Student: Which surface of the target does the binder cover?

Tutor: Mostly a set of strands and neighbouring loops on an Acholeplasmataceae ribosomal protein bS18-alanine N-acetyltransferase, contacted by the first and third helices of a 72-residue minibinder. All structures and outcomes here are computed, with nothing measured in a lab.

Student: The target sequence is: MIRKASLDDLQTIVDLENKVFGHTLGYAFLKQELLENEFSRMYVYTKNNQIIAYLSYRQIDTNADILNFLVDTPFQNQGIGKSLFEHVLLDMKEDGVNSLVLEVRTSNERAIYFYKKYGATIVTTIKNYYETEDAYMMYMEVK

The starting binder is: KRTPLEEIVFEILFKQGMQYLKQFAKKADKKKKKKIAEARKILEEAGSDPDGGFSPAELKRLVRSLLRKVKQ

Predicted complex (target, then binder):
């Protein structure tokens, strides 16, 4: 089940970020995004009341940018990420969004292929964006 | 200097940075509004460079730095 995140979800999201990424945006940051940033959108994918995937993005006018997107390790490669991402793309399209920007670690070949399937292309490289690793900045149209 | 795709993304990033600064200004006291005005001038100067001196990557870093400063 895909639904908007709530305040009660934030600690679980922090735990998932640490588990999957090895780091987190942090509870205080996510709380500020959820409660105070009118441009922020946060979605969770739940199974049996358990959050197993999460996608946060910001939307301004016709443009969006992904903040974080993860699927819990045991649930990867089961179409969950695809389902969550496509749900969010539909919401973006309904809101009049036509463009999406994101960053991805240059070593994350799986994520890069995933985004390319939706027409995303690499725009440039951001040196040391992830402290010890470069990022690709990617762009795609939301059709 | 920027490719056509970089121009598109540059304009998106520029607009996003300006809208964030506007959002923060709504809830800011007089002292923070001055910091935000200074950050806005810096961002506008980067966006108006006729030679396209900033890449999308450099603009992303600048916006992050400016937003961090105004949140302090």

The first round changes binder helix 1 with p.Gln16Met, p.Tyr20Asn and p.Gln23Ser. On the target, Gln16 contacts Ile60 and Asp65; Tyr20 contacts Phe39, Arg58 and Ile60; Gln23 contacts Asn37 and Phe39. Is this variant predicted to bind better?

Tutor: Yes, and it becomes the working design. Met16 lies across target Arg58, Ile60, Asn63, Ala64 and Asp65. Asn20 and Ser23 hydrogen-bond to target Asn37, and Ser23 also to Glu38's backbone. Methionine's flexible, nonpolar chain may fit more closely, but the edits share the credit.

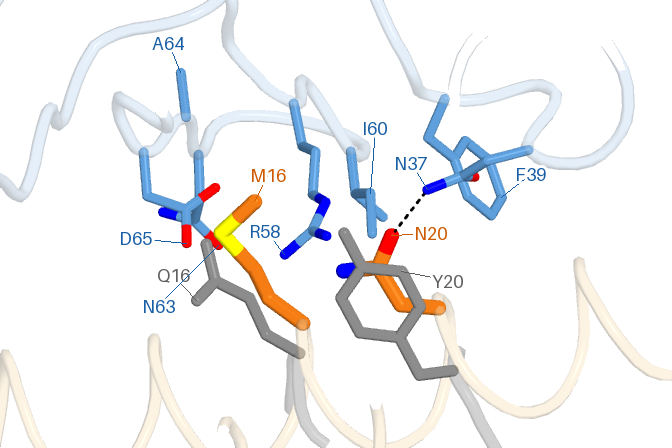
Edits p.Gln16Met and p.Tyr20Asn near target Asn37, Arg58 and Ile60, with old side chains gray, new ones orange and target residues blue. Throughout, dashed lines are the polar contacts of just the one model drawn; a bond that most other predictions lack is treated as absent in the text.

Student: Next come p.Ile12Leu and, in helix 2, p.Lys32Ile. Ile12 rests on target Asn63, Val101 and Tyr139; Lys32 pairs with target Glu36. Does the binder attach better?

Tutor: No, far less well in the model, which cannot place it reliably. Isoleucine cannot form lysine's salt bridge, and leucine branches differently from isoleucine; either could matter.

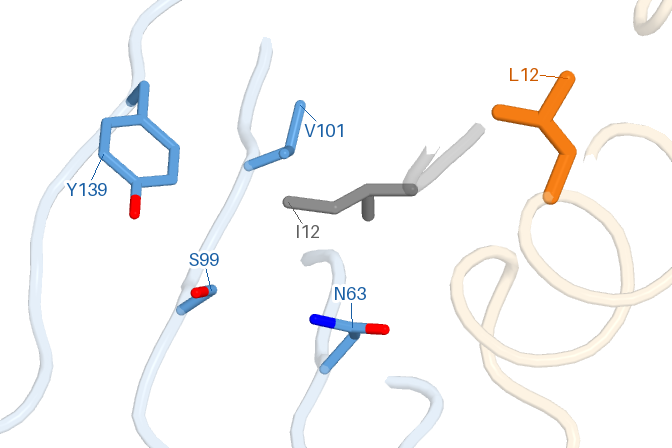
Edit p.Ile12Leu, overlaid on the earlier pose, near target Asn63, Val101 and Tyr139.

Student: Take p.Glu6Arg and helix 3's p.Leu67Gln. Glu6 grazes target Val123 and Thr124, and Leu67 grazes target Arg58. Is binding lost?

Tutor: Predicted binding declines sharply, with no dependable pose. Such faint contacts don't explain that.

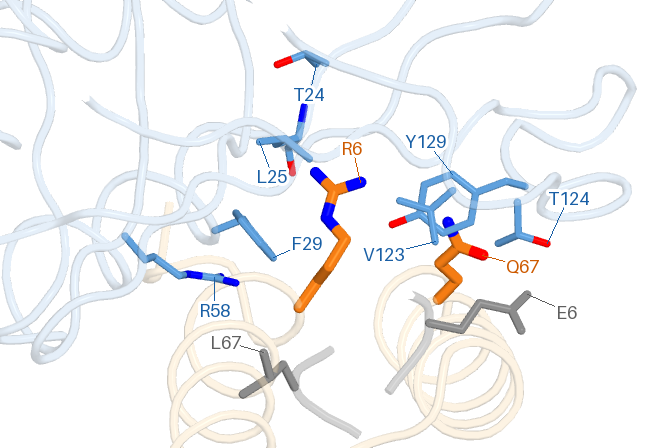
Edits p.Glu6Arg and p.Leu67Gln, overlaid on the earlier pose, near target Val123, Thr124 and Arg58.

Student: Now p.Glu6Ala, p.Ala57Arg and p.Arg64Lys. Ala57 sits against target Ile126, while Arg64 lies on target Tyr129 and hydrogen-bonds to its backbone. Gain or loss?

Tutor: A large predicted loss, and the placement is uncertain. Arginine may crowd position 57, or lysine may not reproduce Arg64's hydrogen bond.

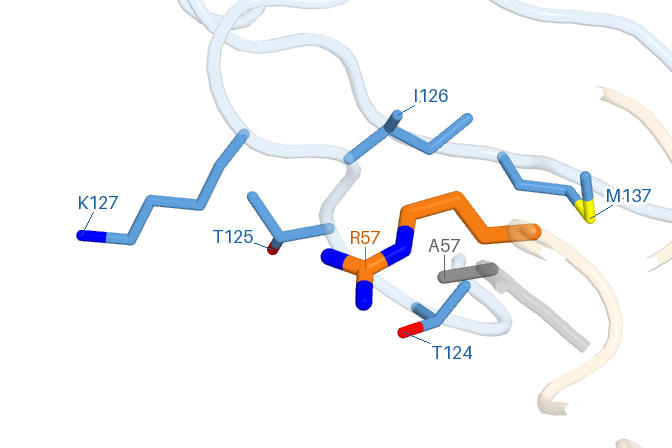
Edit p.Ala57Arg near target Ile126 and Lys127.

Student: Gln19 touches target Ile60. Lys71 touches target Phe29 and Gln32 and pairs with Glu33. How does predicted affinity change with p.Gln19His and p.Lys71Trp?

Tutor: It falls steeply. His19 adds target Phe39, but Trp71 keeps only Gln32, and Ser23 loses its hydrogen bonds. Those lost polar contacts may be responsible.

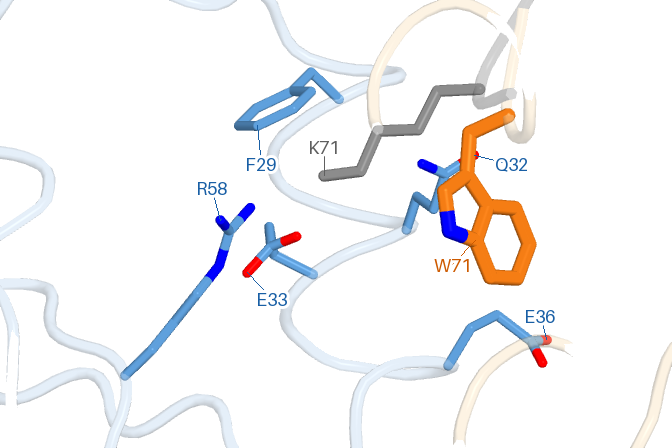
Edit p.Lys71Trp near target Phe29, Gln32 and Glu33.

Student: Leu5 lies on target Val123 and Tyr139, and Ser23 meets the target's Asn37 to Phe39 loop. Do p.Leu5Glu and p.Ser23Asn make a better binder?

Tutor: No, it's predicted to be much worse. Asn23 keeps hydrogen bonds there; Glu5 bonds to target Thr121 but leaves Tyr139. A charge probably suits that nonpolar patch poorly, though neither edit is isolated.

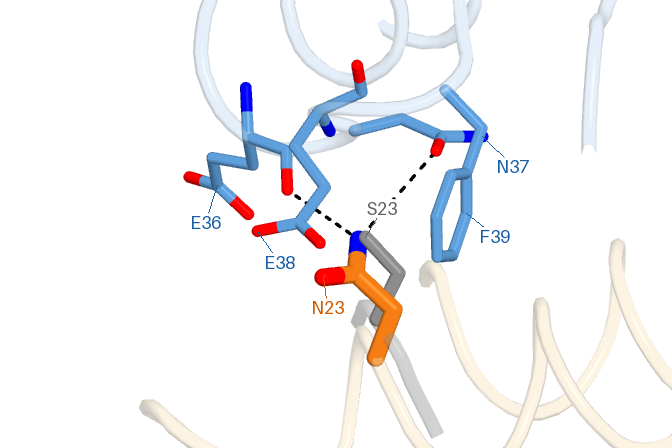
Edit p.Ser23Asn near target Glu36, Asn37, Glu38 and Phe39.

Student: Leu13 touches target Met137, and Arg61 hydrogen-bonds to target Lys127's backbone. Is attachment better after p.Leu13Phe and p.Arg61Lys?

Tutor: No, it's expected to be far weaker. Phe13 adds target Val101 and Lys61 adds Ile126, yet binder Ile12, Ser23 and Lys32 lose contacts. Perhaps the bulky ring shifts the binder.

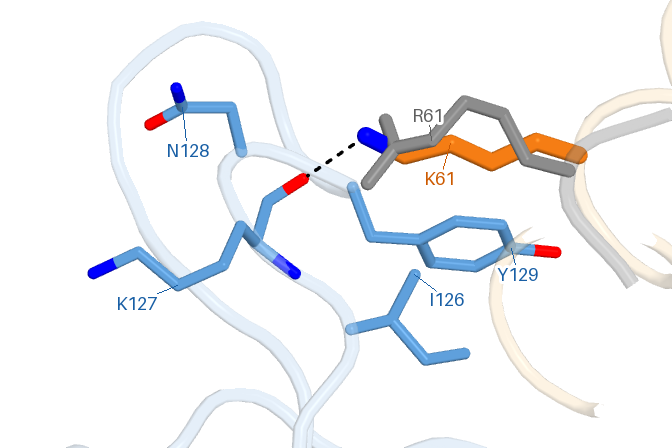
Edit p.Arg61Lys near target Ile126 and Lys127.

Student: Val9 nestles against target Val101, Val123 and Tyr139. Is binding lost with p.Val9Pro and, at that Lys127 contact, p.Arg61His?

Tutor: Yes, the model shows a severe decline and no trustworthy arrangement. Proline lacks the backbone hydrogen a helix needs and may distort helix 1, though histidine could contribute.

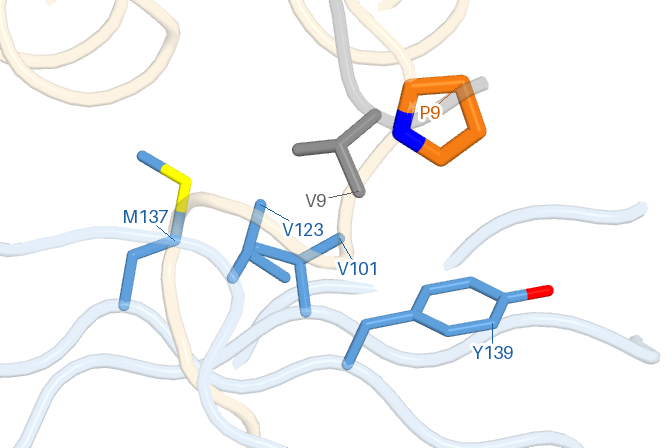
Edit p.Val9Pro, overlaid on the earlier pose, near target Val101, Val123 and Tyr139.

Student: Consider p.Met16Phe, p.Phe24Met and p.Arg64Tyr. Met16 covers the patch around target Ile60, Phe24 touches target Glu36 and Asn37, and Arg64 holds target Tyr129. Gain or loss?

Tutor: A heavy computed loss. Phe16 retains methionine's partners, but Met24 has no stable contact and Tyr64 only brushes target Leu25. Releasing those two contacts is a plausible cause.

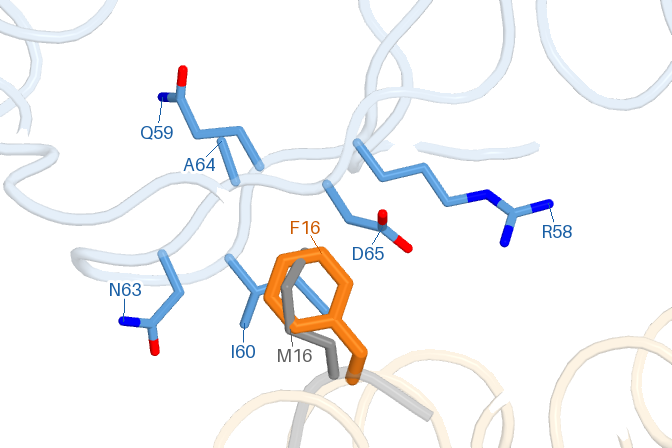
Edit p.Met16Phe near target Arg58, Ile60, Asn63 and Asp65.

Student: Pro56 touches target Met137, and Arg61 still bonds to target Lys127. Describe the effect of p.Pro56Val and p.Arg61Leu.

Tutor: Predicted affinity rises, and both enter the working design. Val56 touches target Thr124 and Met137; Leu61 lies on Ile126 and Tyr129. Added nonpolar packing seems to outweigh the lost hydrogen bond.

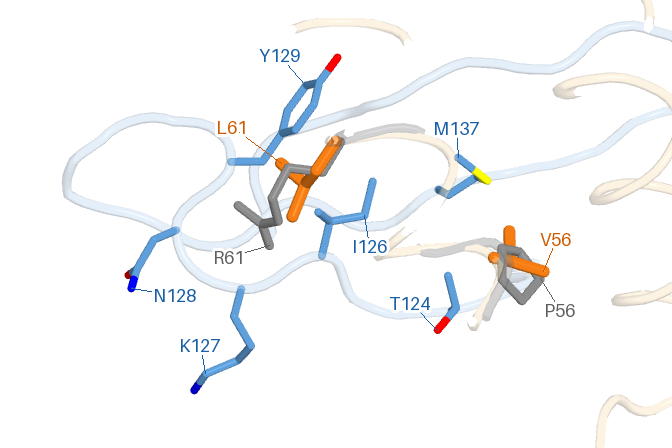
Edits p.Arg61Leu and p.Pro56Val near target Thr124, Ile126, Tyr129 and Met137.

Student: Ile8 leans on target Tyr139, and Asn20 hydrogen-bonds to target Asn37. Do p.Ile8Lys and p.Asn20Gln give a better binder?

Tutor: Yes, predicted better, so both are carried forward. Lys8 keeps the packing and adds a hydrogen bond to Tyr139. Gln20 bonds to target Asn37 and Arg58 and touches Phe39. Longer chains with polar tips probably help by doing both jobs.

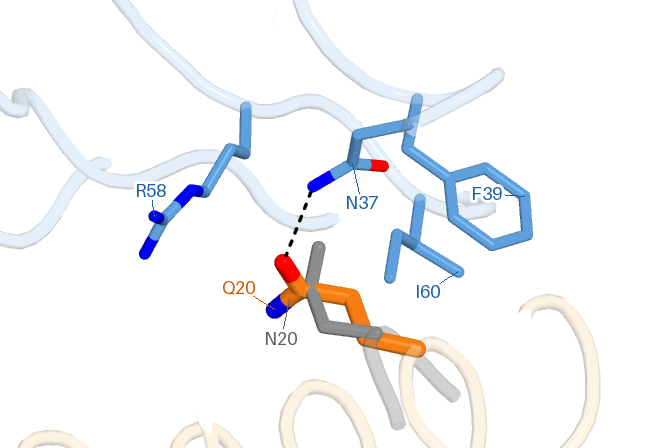
Edit p.Asn20Gln near target Asn37, Phe39 and Arg58.

Student: Glu6 and Leu67 still only skim target Val123, Thr124 and Arg58. Does it attach better with p.Glu6Arg and p.Leu67Glu?

Tutor: No, about as before in the model, so neither is kept. Arg6 bonds to target Val123's backbone and Glu67 pairs with Arg58, perhaps offset by lost packing at binder Val9, Met16 and Gln20. Arg6 is tolerable in this setting, so it may not explain the earlier drop.

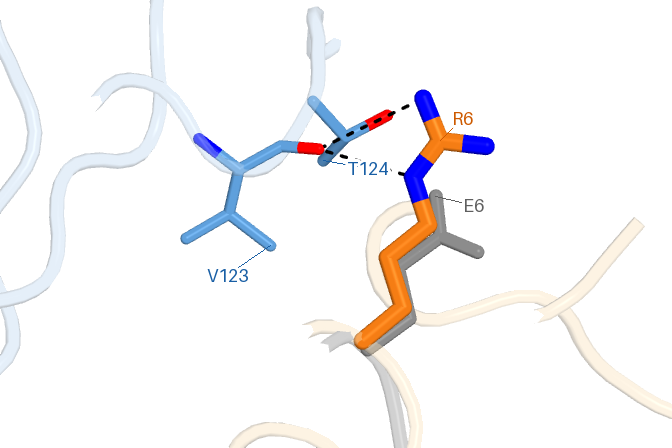
Edit p.Glu6Arg near target Val123 and Thr124.

Student: Is binding lost with p.Met16Gln and p.Arg64Pro, replacing the residues on target Ile60's patch and Tyr129?

Tutor: Yes, predicted binding drops greatly. Gln16 keeps just target Ile60 and Asp65, and Pro64 has no lasting contact. Reduced packing and a proline within helix 3 could both hurt.

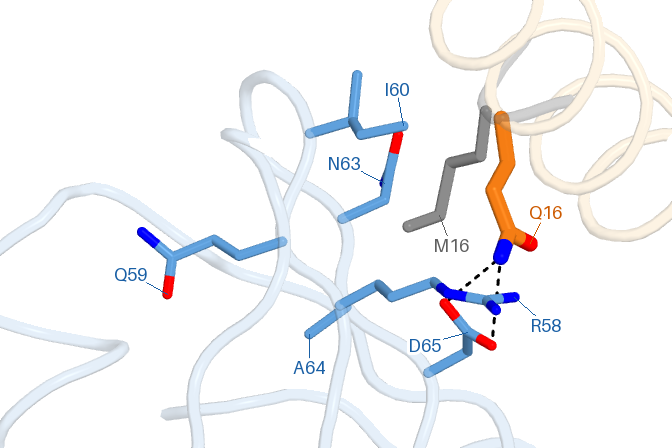
Edit p.Met16Gln near target Arg58, Ile60 and Asp65.

Student: Lys60 pairs with target Asp65 and Glu103 and touches Ile126, Tyr129 and Met137. Lys71 pairs with target Glu33. Are p.Lys60Gly and p.Lys71Gln a gain or a loss?

Tutor: Neither, by prediction, and the working design stands. Gly60 hardly reaches Met137, while Gln71 keeps target Phe29 and Gln32 and hydrogen-bonds to Glu33 and Arg58. Glutamine may compensate, or those salt bridges may be worth little.

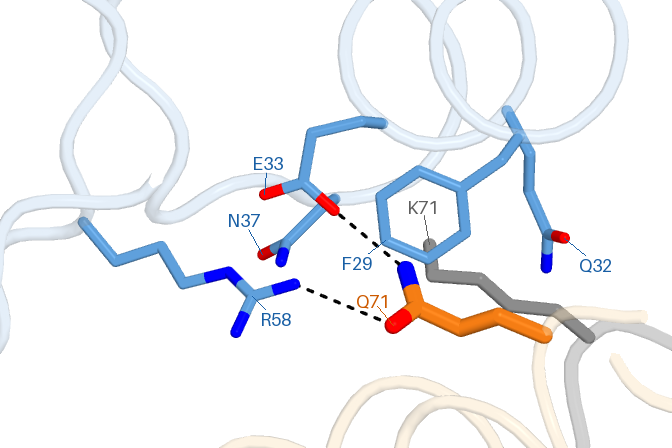
Edit p.Lys71Gln near target Phe29, Gln32, Glu33 and Arg58.

Student: Ser23 now bonds to target Glu38, Phe24 touches target Asn37, and Ala57 target Ile126. What do p.Ser23Asp, p.Phe24Arg and p.Ala57Glu do?

Tutor: Predicted affinity falls. Glu57 gains a bond to target Lys127's backbone, but Asp23 sits near Glu38 and Arg24 near Arg58. Repulsion between like charges is the likely cost.

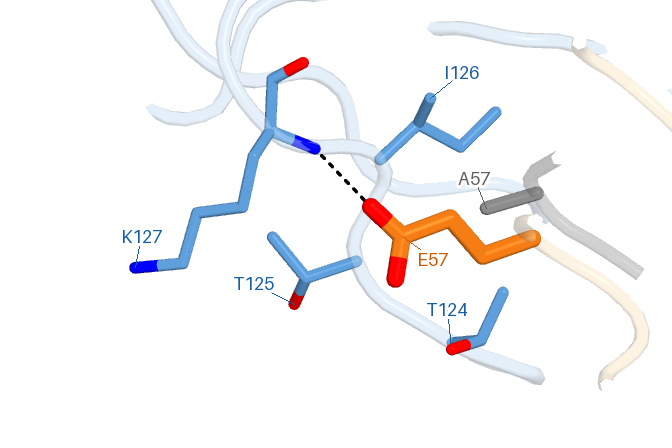
Edit p.Ala57Glu near target Ile126 and Lys127.

Student: Gln19 touches target Ile60, and Gln20 bonds to target Asn37 and Arg58. Do p.Gln19Ala and p.Gln20Arg make a better binder?

Tutor: No, it's predicted to be comparable, and they aren't kept. Both new residues lie against target Phe39 and Ile60, which may balance the lost hydrogen bonds and Arg20's closeness to positive Arg58.

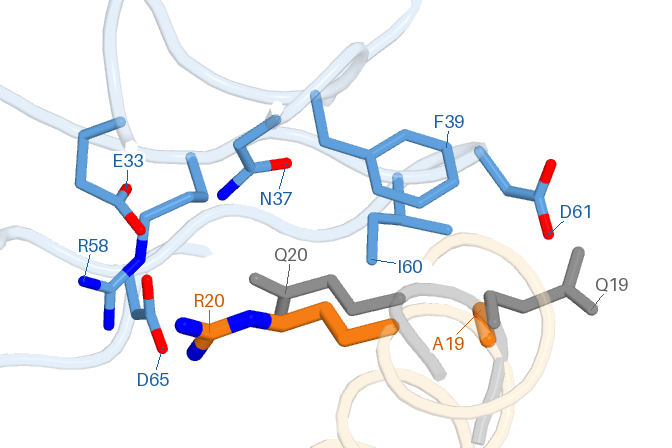
Edits p.Gln20Arg and p.Gln19Ala near target Phe39, Arg58 and Ile60.

Student: Which design is best overall?

Tutor: The one carrying p.Ile8Lys, p.Gln16Met, p.Tyr20Gln, p.Gln23Ser, p.Pro56Val and p.Arg61Leu. It is predicted to bind far better than the start, with a confidently modelled interface.

Its sequence is: KRTPLEEKVFEILFKMGMQQLKSFAKKADKKKKKKIAEARKILEEAGSDPDGGFSVAELKLLVRSLLRKVKQ

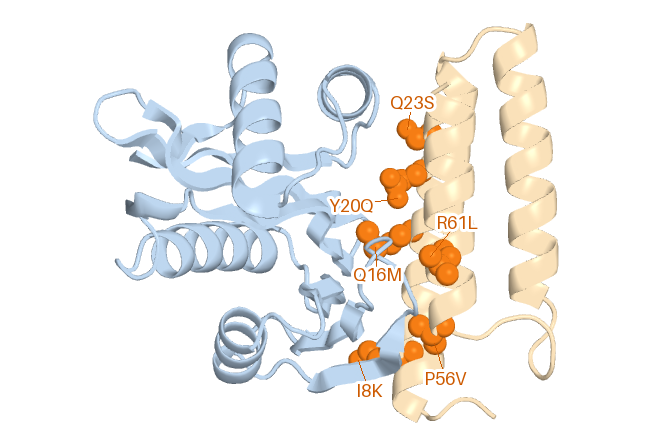
The final complex, with the target pale blue, the binder pale orange and side chains that differ from the start as orange spheres.

Student: So what does this target want?

Tutor: The predictions favor nonpolar packing on its strands: binder Leu5, Val9 and Leu13 over target Val101, Val123, Met137 and Tyr139; Met16 beside target Ile60; and Val56 and Leu61 across target Thr124, Ile126 and Tyr129. Around that, they favor hydrogen bonding: Lys8 to target Tyr139, Gln20 to target Asn37 and Arg58, a small Ser23 by target Glu38, and Arg64 at target Tyr129. Position 71 appears to suit a long polar chain reaching target Glu33.

They disfavor prolines within helices, a negative charge at 5 or 23, and replacing Phe24 or Arg64, while extra salt bridges guarantee nothing. Because the edits always come in groups, each single-position preference remains an inference.